Swapping side chains on a nanobody against a phosphoglycerate mutase

An arginine projects from a helix of the target, 2,3-bisphosphoglycerate-dependent phosphoglycerate mutase from Rhodobacterales, and the starting nanobody meets it with acidic and nonpolar side chains. Every structure and outcome here is a computed prediction, untested by experiment.

Target sequence: MKRLILMRHAKSDWSGASLNDHDRSLNARGRSSAHALGDWLRQEGLIPDEVLCSSATRTRETLTLLALPEGIETSFARKLYLASMDEILVQLQRAQGDTVLVLGHNPGIGMCADAIVTAPPDHPQFMAYPTGATLVADFEIDDWSAVGWHRGKSAHFVVPREL

Starting binder: EVQLVESGGGVVQPGRSLRLSCAASGFTISTSLMSWVRQAPGKGLEWIGDIVGEGYTDYNPSLKSLVTISRDDSTNTLYLQMNSLRAEDTAIYYCAKLELKRGKYVELWGKGTLVTVSS

Here is the predicted structure of the unmutated complex.
């Protein structure tokens, strides 16, 4: 059994001093949201043993503010920065952990969430996949190389407002 | 009662260092998202940085080389170390507890402490 946690970065700064999109930081609400998401992961027993994180500042800051335990195998990949749903799947297929957190961006991450599950969660914001949206899906596979579309069973879907 | 009380402000010469403190009561800082924020005269709020979890920090990129945030969990106290102070660092410095609680963004602020950088 394998578990995917598919998270869109928290709310970022729209008017910050960043010179480019890749380096835009989270805003105050995004920081609060990321911390609350971390608390939720701990409360629900959803601590990943591997993290695949986009190289962007906002995804890195989201990860930091989740405050996960030290020692989790973590990679920061430019290929996940604004990645399509297909590229997200390719990166996931290379994962080694049992519970993998993928931190990325819309529209690719929301499209990935919708396509990877057998049925969408009954949640009004699932299709929008707003900042901080998090899907937890379970797969009856032994290795991530076998992960494919329409195979995940949705276990949780949350947005920061609900926490 | 939840309170945040900043201290350590004052007049300091350019190029010097200063350490601010924020005493927290009514909650545990080690399990909270804590931030430092400043407001220069006539300006808006400027985010300095955060501390969370096991001591993970994140900083405003423009200030990262000049500041360090730490905390002492045994005294429930947050610290801001500022180095190589400049006149533009003159501001009221606030500590804040940031949270999202049942759909509401809650910010709890201290009263602030004034730092004046002047020759």
């Amino acid at each position: 059994m394998k578990r995917l946690i598919l998270m869109r970065h928290a709310k970022s700064d729209w008017s910050g001093a960043s010179l480019n999109d890749h380096d835009r930081s989270l805003n105050a609400r995004g920081r609060s949201s990321a911390h609350a998401l971390g608390d939720w992961l701990r409360q629900e027993g959803l601590i990943p043993d591997e993290v695949l994180c986009s190289s962007a500042t906002r995804t890195r800051e989201t990860l930091t503010l989740l405050a996960l335990p030290e020692g989790i195998e973590t990679s920061f990949a430019r290929k996940l920065y604004l990645a399509s749903m297909d590229e997200i799947l390719v990166q996931l297929q290379r994962a080694q952990g049992d519970t993998v957190l993928v931190l990325g961006h819309n529209p690719g991450i929301g499209m990935c969430a919708d396509a990877i599950v057998t049925a969408p969660p009954d949640h009004p914001q699932f299709m929008a996949y707003p900042t901080g949206a998090t899907l937890v899906a379970d797969f009856e596979i032994d290795d991530w190389s076998a992960v494919g579309w329409h195979r995940g069973k949705s276990a949780h879907f949350v947005v920061p407002r609900e926490l | 009662e939840v309170q945040l009380v900043e201290s350590g402000g004052g007049v300091v010469q350019p190029g010097r260092s200063l350490r601010l403190s924020c005493a927290a009561s009514g909650f545990t800082i080690s399990t909270s998202l804590m931030s430092w924020v400043r407001q220069a005269p006539g300006k808006g709020l400027e985010w300095i940085g955060d501390i969370v979890g096991e001591g993970y920090t994140d900083y405003n990129p423009s200030l990262k080389s000049l500041v360090t945030i730490s905390r002492d969990d045994s005294t429930n106290t947050l610290y801001l170390q500022m180095n190589s102070l400049r006149a533009e660092d003159t501001a009221i410095y606030y500590c804040a507890k940031l949270e999202l609680k049942r759909g509401k963004y809650v910010e709890l602020w201290g009263k602030g402490t004034l730092v004046t950088v002047s020759s």

Numbering runs sequentially along each chain, without an antibody scheme. That arginine is target R31, which forms salt bridges with binder D50 and D58 and rests against binder L33 and W47. The binder's CDR2 loop faces the target from E61 to E70, while CDR3 covers target R29, S32 and S33 and reaches the C-terminal tail. Each design makes swaps in the template, meaning the best binder so far.

If we introduce L33I and Y56V, should we expect an improvement? No, expect a decline. In the template, L33 lies against target R31 and H35, while Y56 contacts target A67 and E70 and hydrogen-bonds to the backbone of target L68. The design cannot be placed reliably, so neither swap can be singled out.

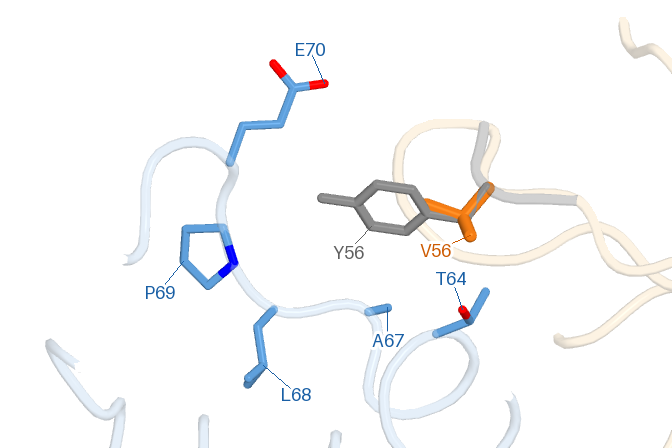
Y56V near target A67, L68 and E70, with the old side chain gray, the new one orange and target residues blue. Dashes in these pictures mark polar contacts in a single prediction; some don't hold up in repeat predictions, and the text doesn't count them.

Are E54Q and D58V harmful or helpful? Very helpful, by prediction, and this becomes the template. Binder E54 sat near target E70, and binder D58 near target E61, acid against acid. V58 gives up the salt bridge to target R31 but nestles against target E61, T64 and L65, while Q54 only grazes target E70. Binder Y105 also trades its hydrogen bond to target S33 for contact with target A28. Less repulsion and better nonpolar packing probably explain the gain, though each swap's share is unknown.

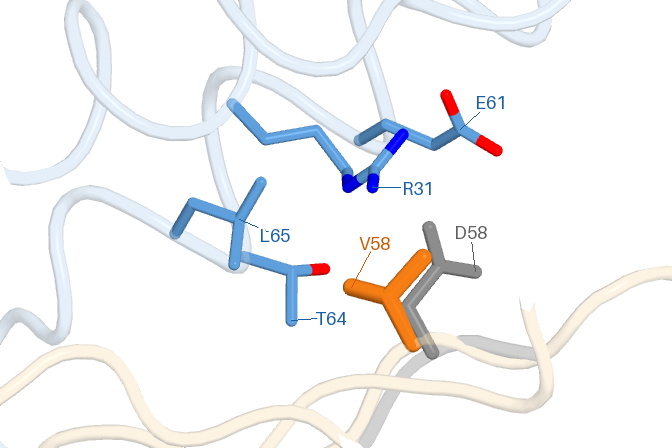
D58V among target R31, E61, T64 and L65.

How does a design with Q54S, K101Y and R102G compare in predicted affinity? It falls far short of the template. Binder Q54 and K101 had only marginal contacts, while R102 bonded backbone to backbone with target L163. Glycine might loosen that loop, but there is no trustworthy model of the complex to show it.

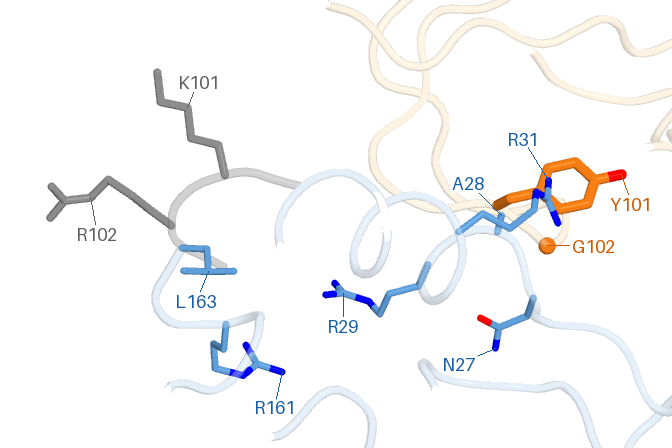
K101Y and R102G near target R29, R161 and L163.

With Y56E and T57P, is the predicted binding stronger or weaker? Much weaker, with no dependable placement. Binder Y56 touched target A67 and bonded to the backbone of target L68, and binder T57 skimmed target T64. Glutamate may bring back repulsion near target E70, and proline may distort CDR2.

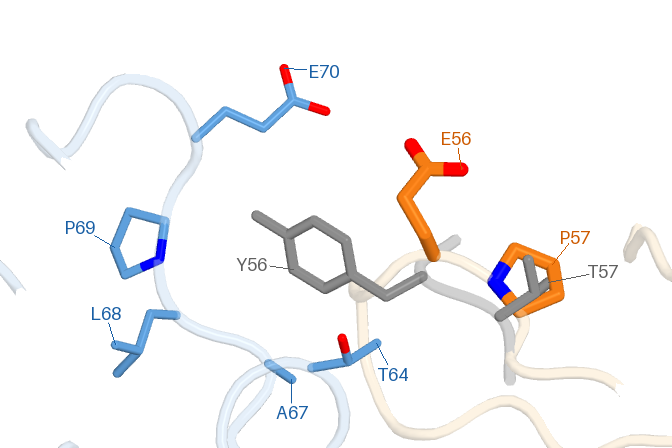
Y56E and T57P beside target T64, A67 and E70.

What do V52Y, V58R and L100H do to binding? They are predicted to impair it severely, leaving the binder's position uncertain. V52 fitted against target H35, L65 and A67, V58 against target E61, T64 and L65, and L100 against target S32, S33 and P160. The larger, more polar replacements may crowd these surfaces.

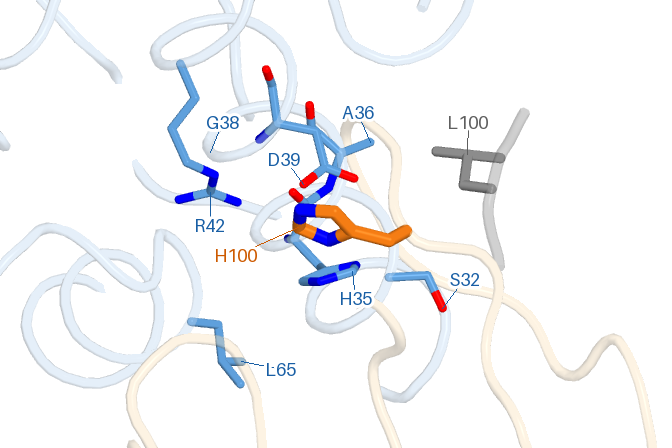
L100H near target S32, H35 and A36.

Should we expect D50R, V58I and Y105E to improve the binder? No, expect a steep decline. D50R replaces the salt-bridge partner of target R31 with a like charge, Y105E removes the ring lying on target A28, R29 and S32, and V58I adds bulk by target L65. Repulsion is a plausible cause, but no reliable structure confirms it.

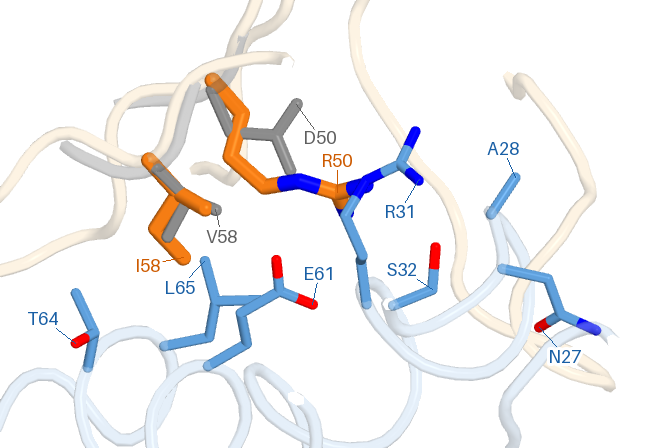
V58I and D50R around target R31, E61 and L65.

Do D50Q and L100P harm or help? They harm greatly, according to the prediction, and no clear binding mode emerges. Neutral glutamine cannot keep the salt bridge to target R31, and proline constrains the backbone where leucine met target S32, S33 and P160. Either could be responsible.

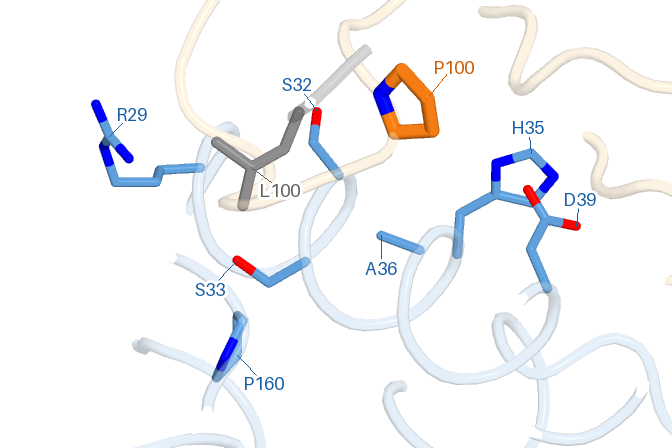
L100P by target S32, S33 and P160.

How does the expected affinity with Q54L and E99N compare with the template's? It falls far below, and the complex is poorly defined. Binder Q54 hardly reached target E70, and binder E99 hardly reached target S32, so the contacts do not explain this result.

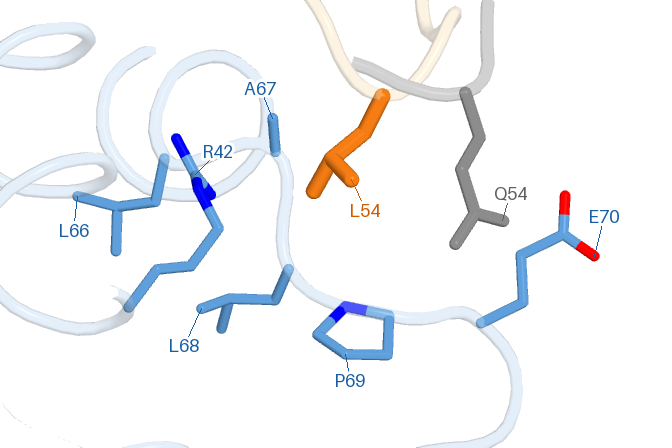
Q54L near target A67, P69 and E70.

Would Y105F make a stronger or weaker binder in the model? Stronger, and it is carried forward. The ring still lies on target A28, R29 and S32, and the backbone of binder G103 gains a hydrogen bond to target R29. The tyrosine hydroxyl had already lost its bond to target S33, so removing it may spare the cost of burying an unpaired polar group.

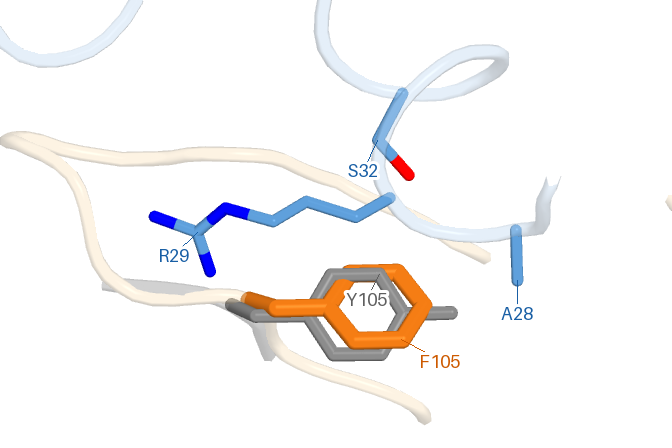
Y105F against target A28, R29 and S32.

What is the effect of V58L, E99S and F105S? They sharply impair predicted binding. L58 loses target T64, and S99 remains peripheral. S105 keeps target A28 and gains a backbone hydrogen bond to target S32, but the ring's broader packing is gone. Binder L33 also leaves target R31, and binder R102 and G103 lose their backbone bonds to target L163 and R161, suggesting that the whole interface loosens.

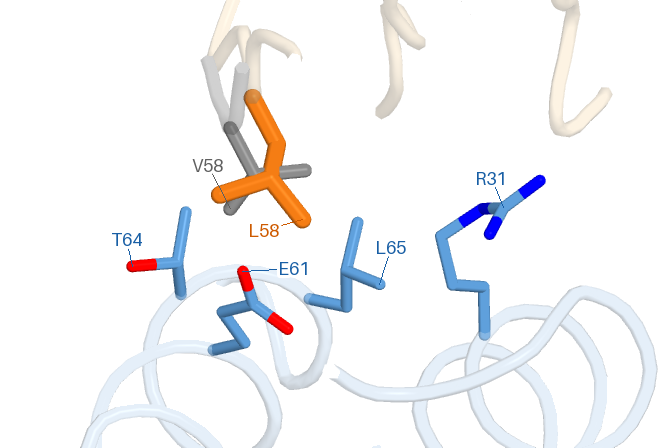
V58L among target E61, T64 and L65.

If we introduce V52L and R102Y, is an improvement expected? No, a large decline is, with no convincing placement. Leucine may be too big where binder V52 met target H35, L65 and A67. Binder R102 held target L163 through its backbone, which says little about tyrosine's effect.

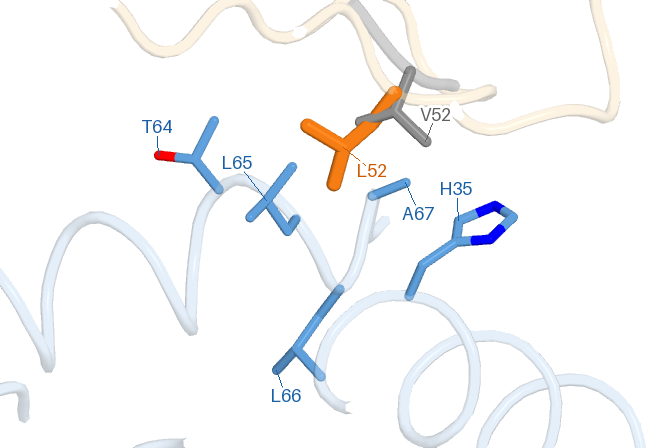
V52L beside target H35, L65 and A67.

Are L100Q and R102K harmful or helpful? Helpful, the prediction says, and both enter the template. Where leucine only packed, Q100 hydrogen-bonds to target S33 and the backbone of target P160 and L163, touches target A36, and bonds through its own backbone to target S32. K102 keeps the backbone link to target L163. Binder E99 gains a backbone bond to target S32, and binder G103 gains one to target L163 while losing target R29. Glutamine seems to suit this polar groove, though it is not tested alone.

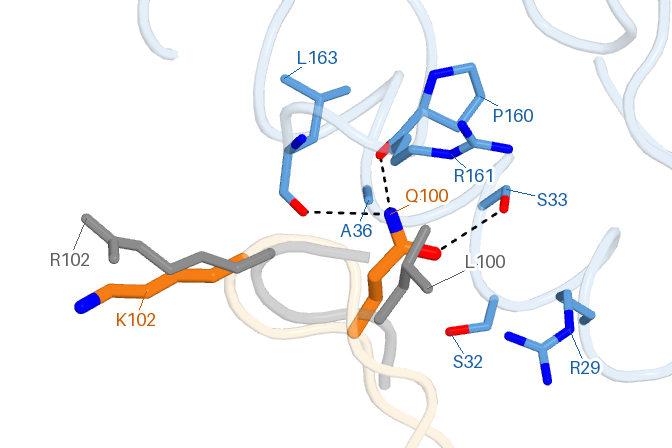
L100Q and R102K with target S32, S33, P160 and L163.

How does a design with Q54S and Q100V measure up in modelled affinity? It falls well short, by a large margin, and cannot be positioned with confidence. Valine cannot make the side-chain hydrogen bonds that tied binder Q100 to target S33 and the tail. Serine may also lose the contact binder Q54 now makes with target E70.

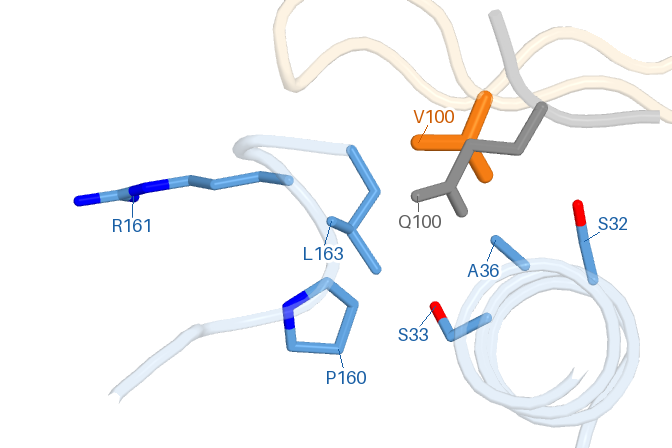
Q100V near target S33, A36 and P160.

With S35W, V52I and K102L, would you predict stronger or weaker binding? Far weaker, with no settled orientation. Binder S35 only brushed target R31, and tryptophan may not fit there. Isoleucine adds bulk against target H35, L65 and A67, while the backbone bond from binder K102 to target L163 offers no clue about leucine.

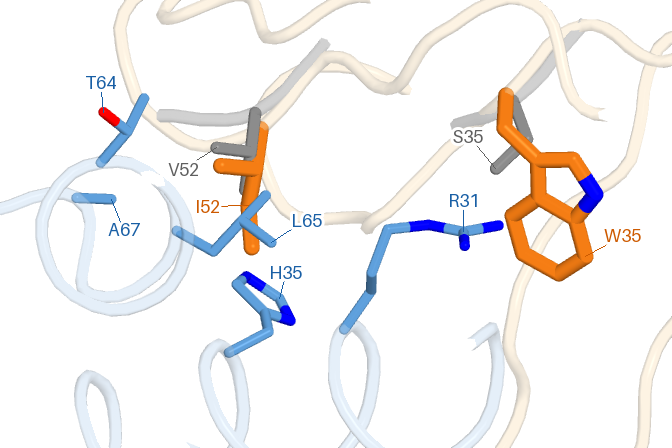
V52I and S35W near target R31, H35 and L65.

What do the binder swaps S32M, S35T and G53P do? They leave predicted binding about unchanged, so the template stays. M32 finds no lasting contact and T35 remains marginal, but P53 leans on target H35, which also gains a hydrogen bond from binder Q54. Binder L33 moves from target R31 and H35 to target S32, binder W47 gains target E61, and binder V52 loses target A67. Gains and losses appear to cancel.

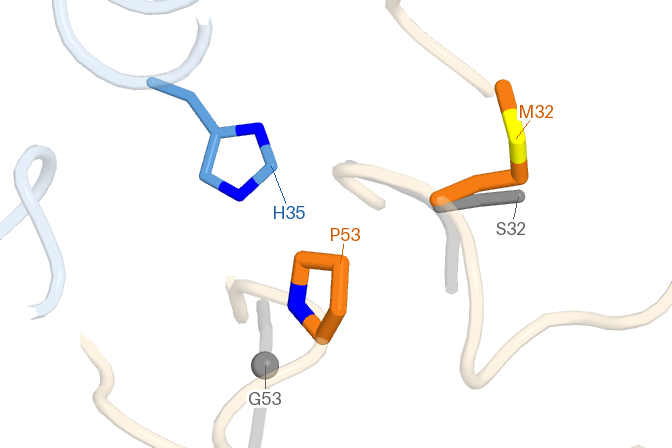
Binder swaps G53P and S32M beside target H35.

Should Y56S, K102E and F105L improve the binder? Yes, an improvement is expected, and all are kept. S56 gives up tyrosine's packing and its bond to target L68, E102 retains the backbone bond to target L163, and L105 rests only on target A28. Binder Q100 now packs against target S32 and S33 and binder G103 regains target R29, although binder E99 and Q100 lose their backbone bonds to target S32. These mixed changes do not clearly explain the gain.

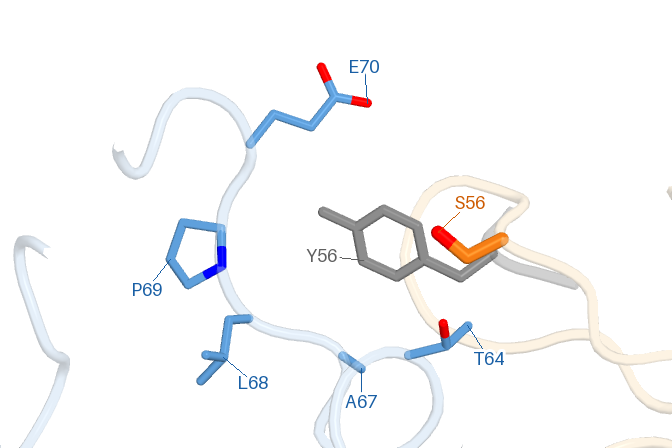
Y56S near target T64, A67 and E70.

Are Q54R, T57S and E99Q harmful or helpful? Harmful, by prediction. R54 loses glutamine's contact with target E70 and forms no steady salt bridge despite its opposite charge. Binder S57 and Q99 stay at the fringe, so the lost contact is a possible cause.

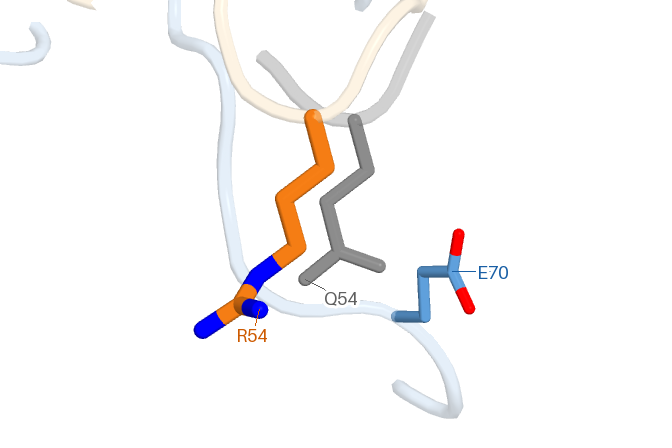
Q54R with target E70.

The best design overall carries E54Q, Y56S, D58V, L100Q, R102E and Y105L. It is predicted to bind far better than the start, with a confidently modelled interface.

Final binder: EVQLVESGGGVVQPGRSLRLSCAASGFTISTSLMSWVRQAPGKGLEWIGDIVGQGSTVYNPSLKSLVTISRDDSTNTLYLQMNSLRAEDTAIYYCAKLEQKEGKLVELWGKGTLVTVSS

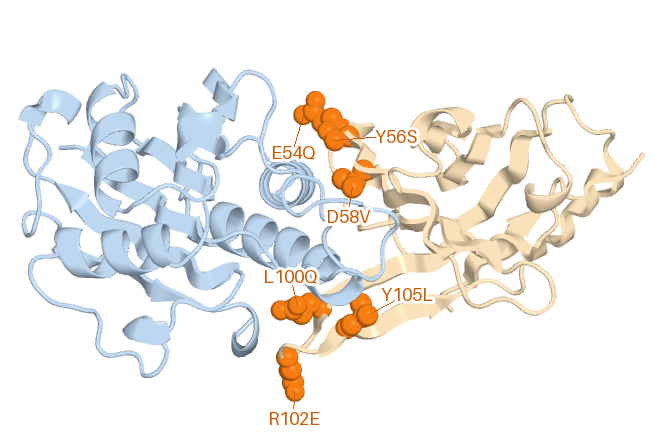
The final complex, with the target pale blue, the binder pale orange and side chains that differ from the start as orange spheres.

What does this target want from a binder? The predictions favor an acid at binder position 50 paired with target R31, flanked by binder L33 and W47. They favor compact valines at binder 52 and 58 around target L65, and neutral glutamine at binder 54 beside target E70. In CDR3 they favor glutamine at 100, linking target S33 to the tail, backbone bonds from 102 and 103 to target L163, and phenylalanine or leucine at 105 against target A28. Binder 102 accepts either charge, and binder 56 need not be aromatic.

The predictions argue against acids facing target E61 or E70, removing the charge of binder D50, enlarging either valine, and placing serine or glutamate at binder 105. Only Y105F is tested alone, so the other preferences are inferences from swaps made together.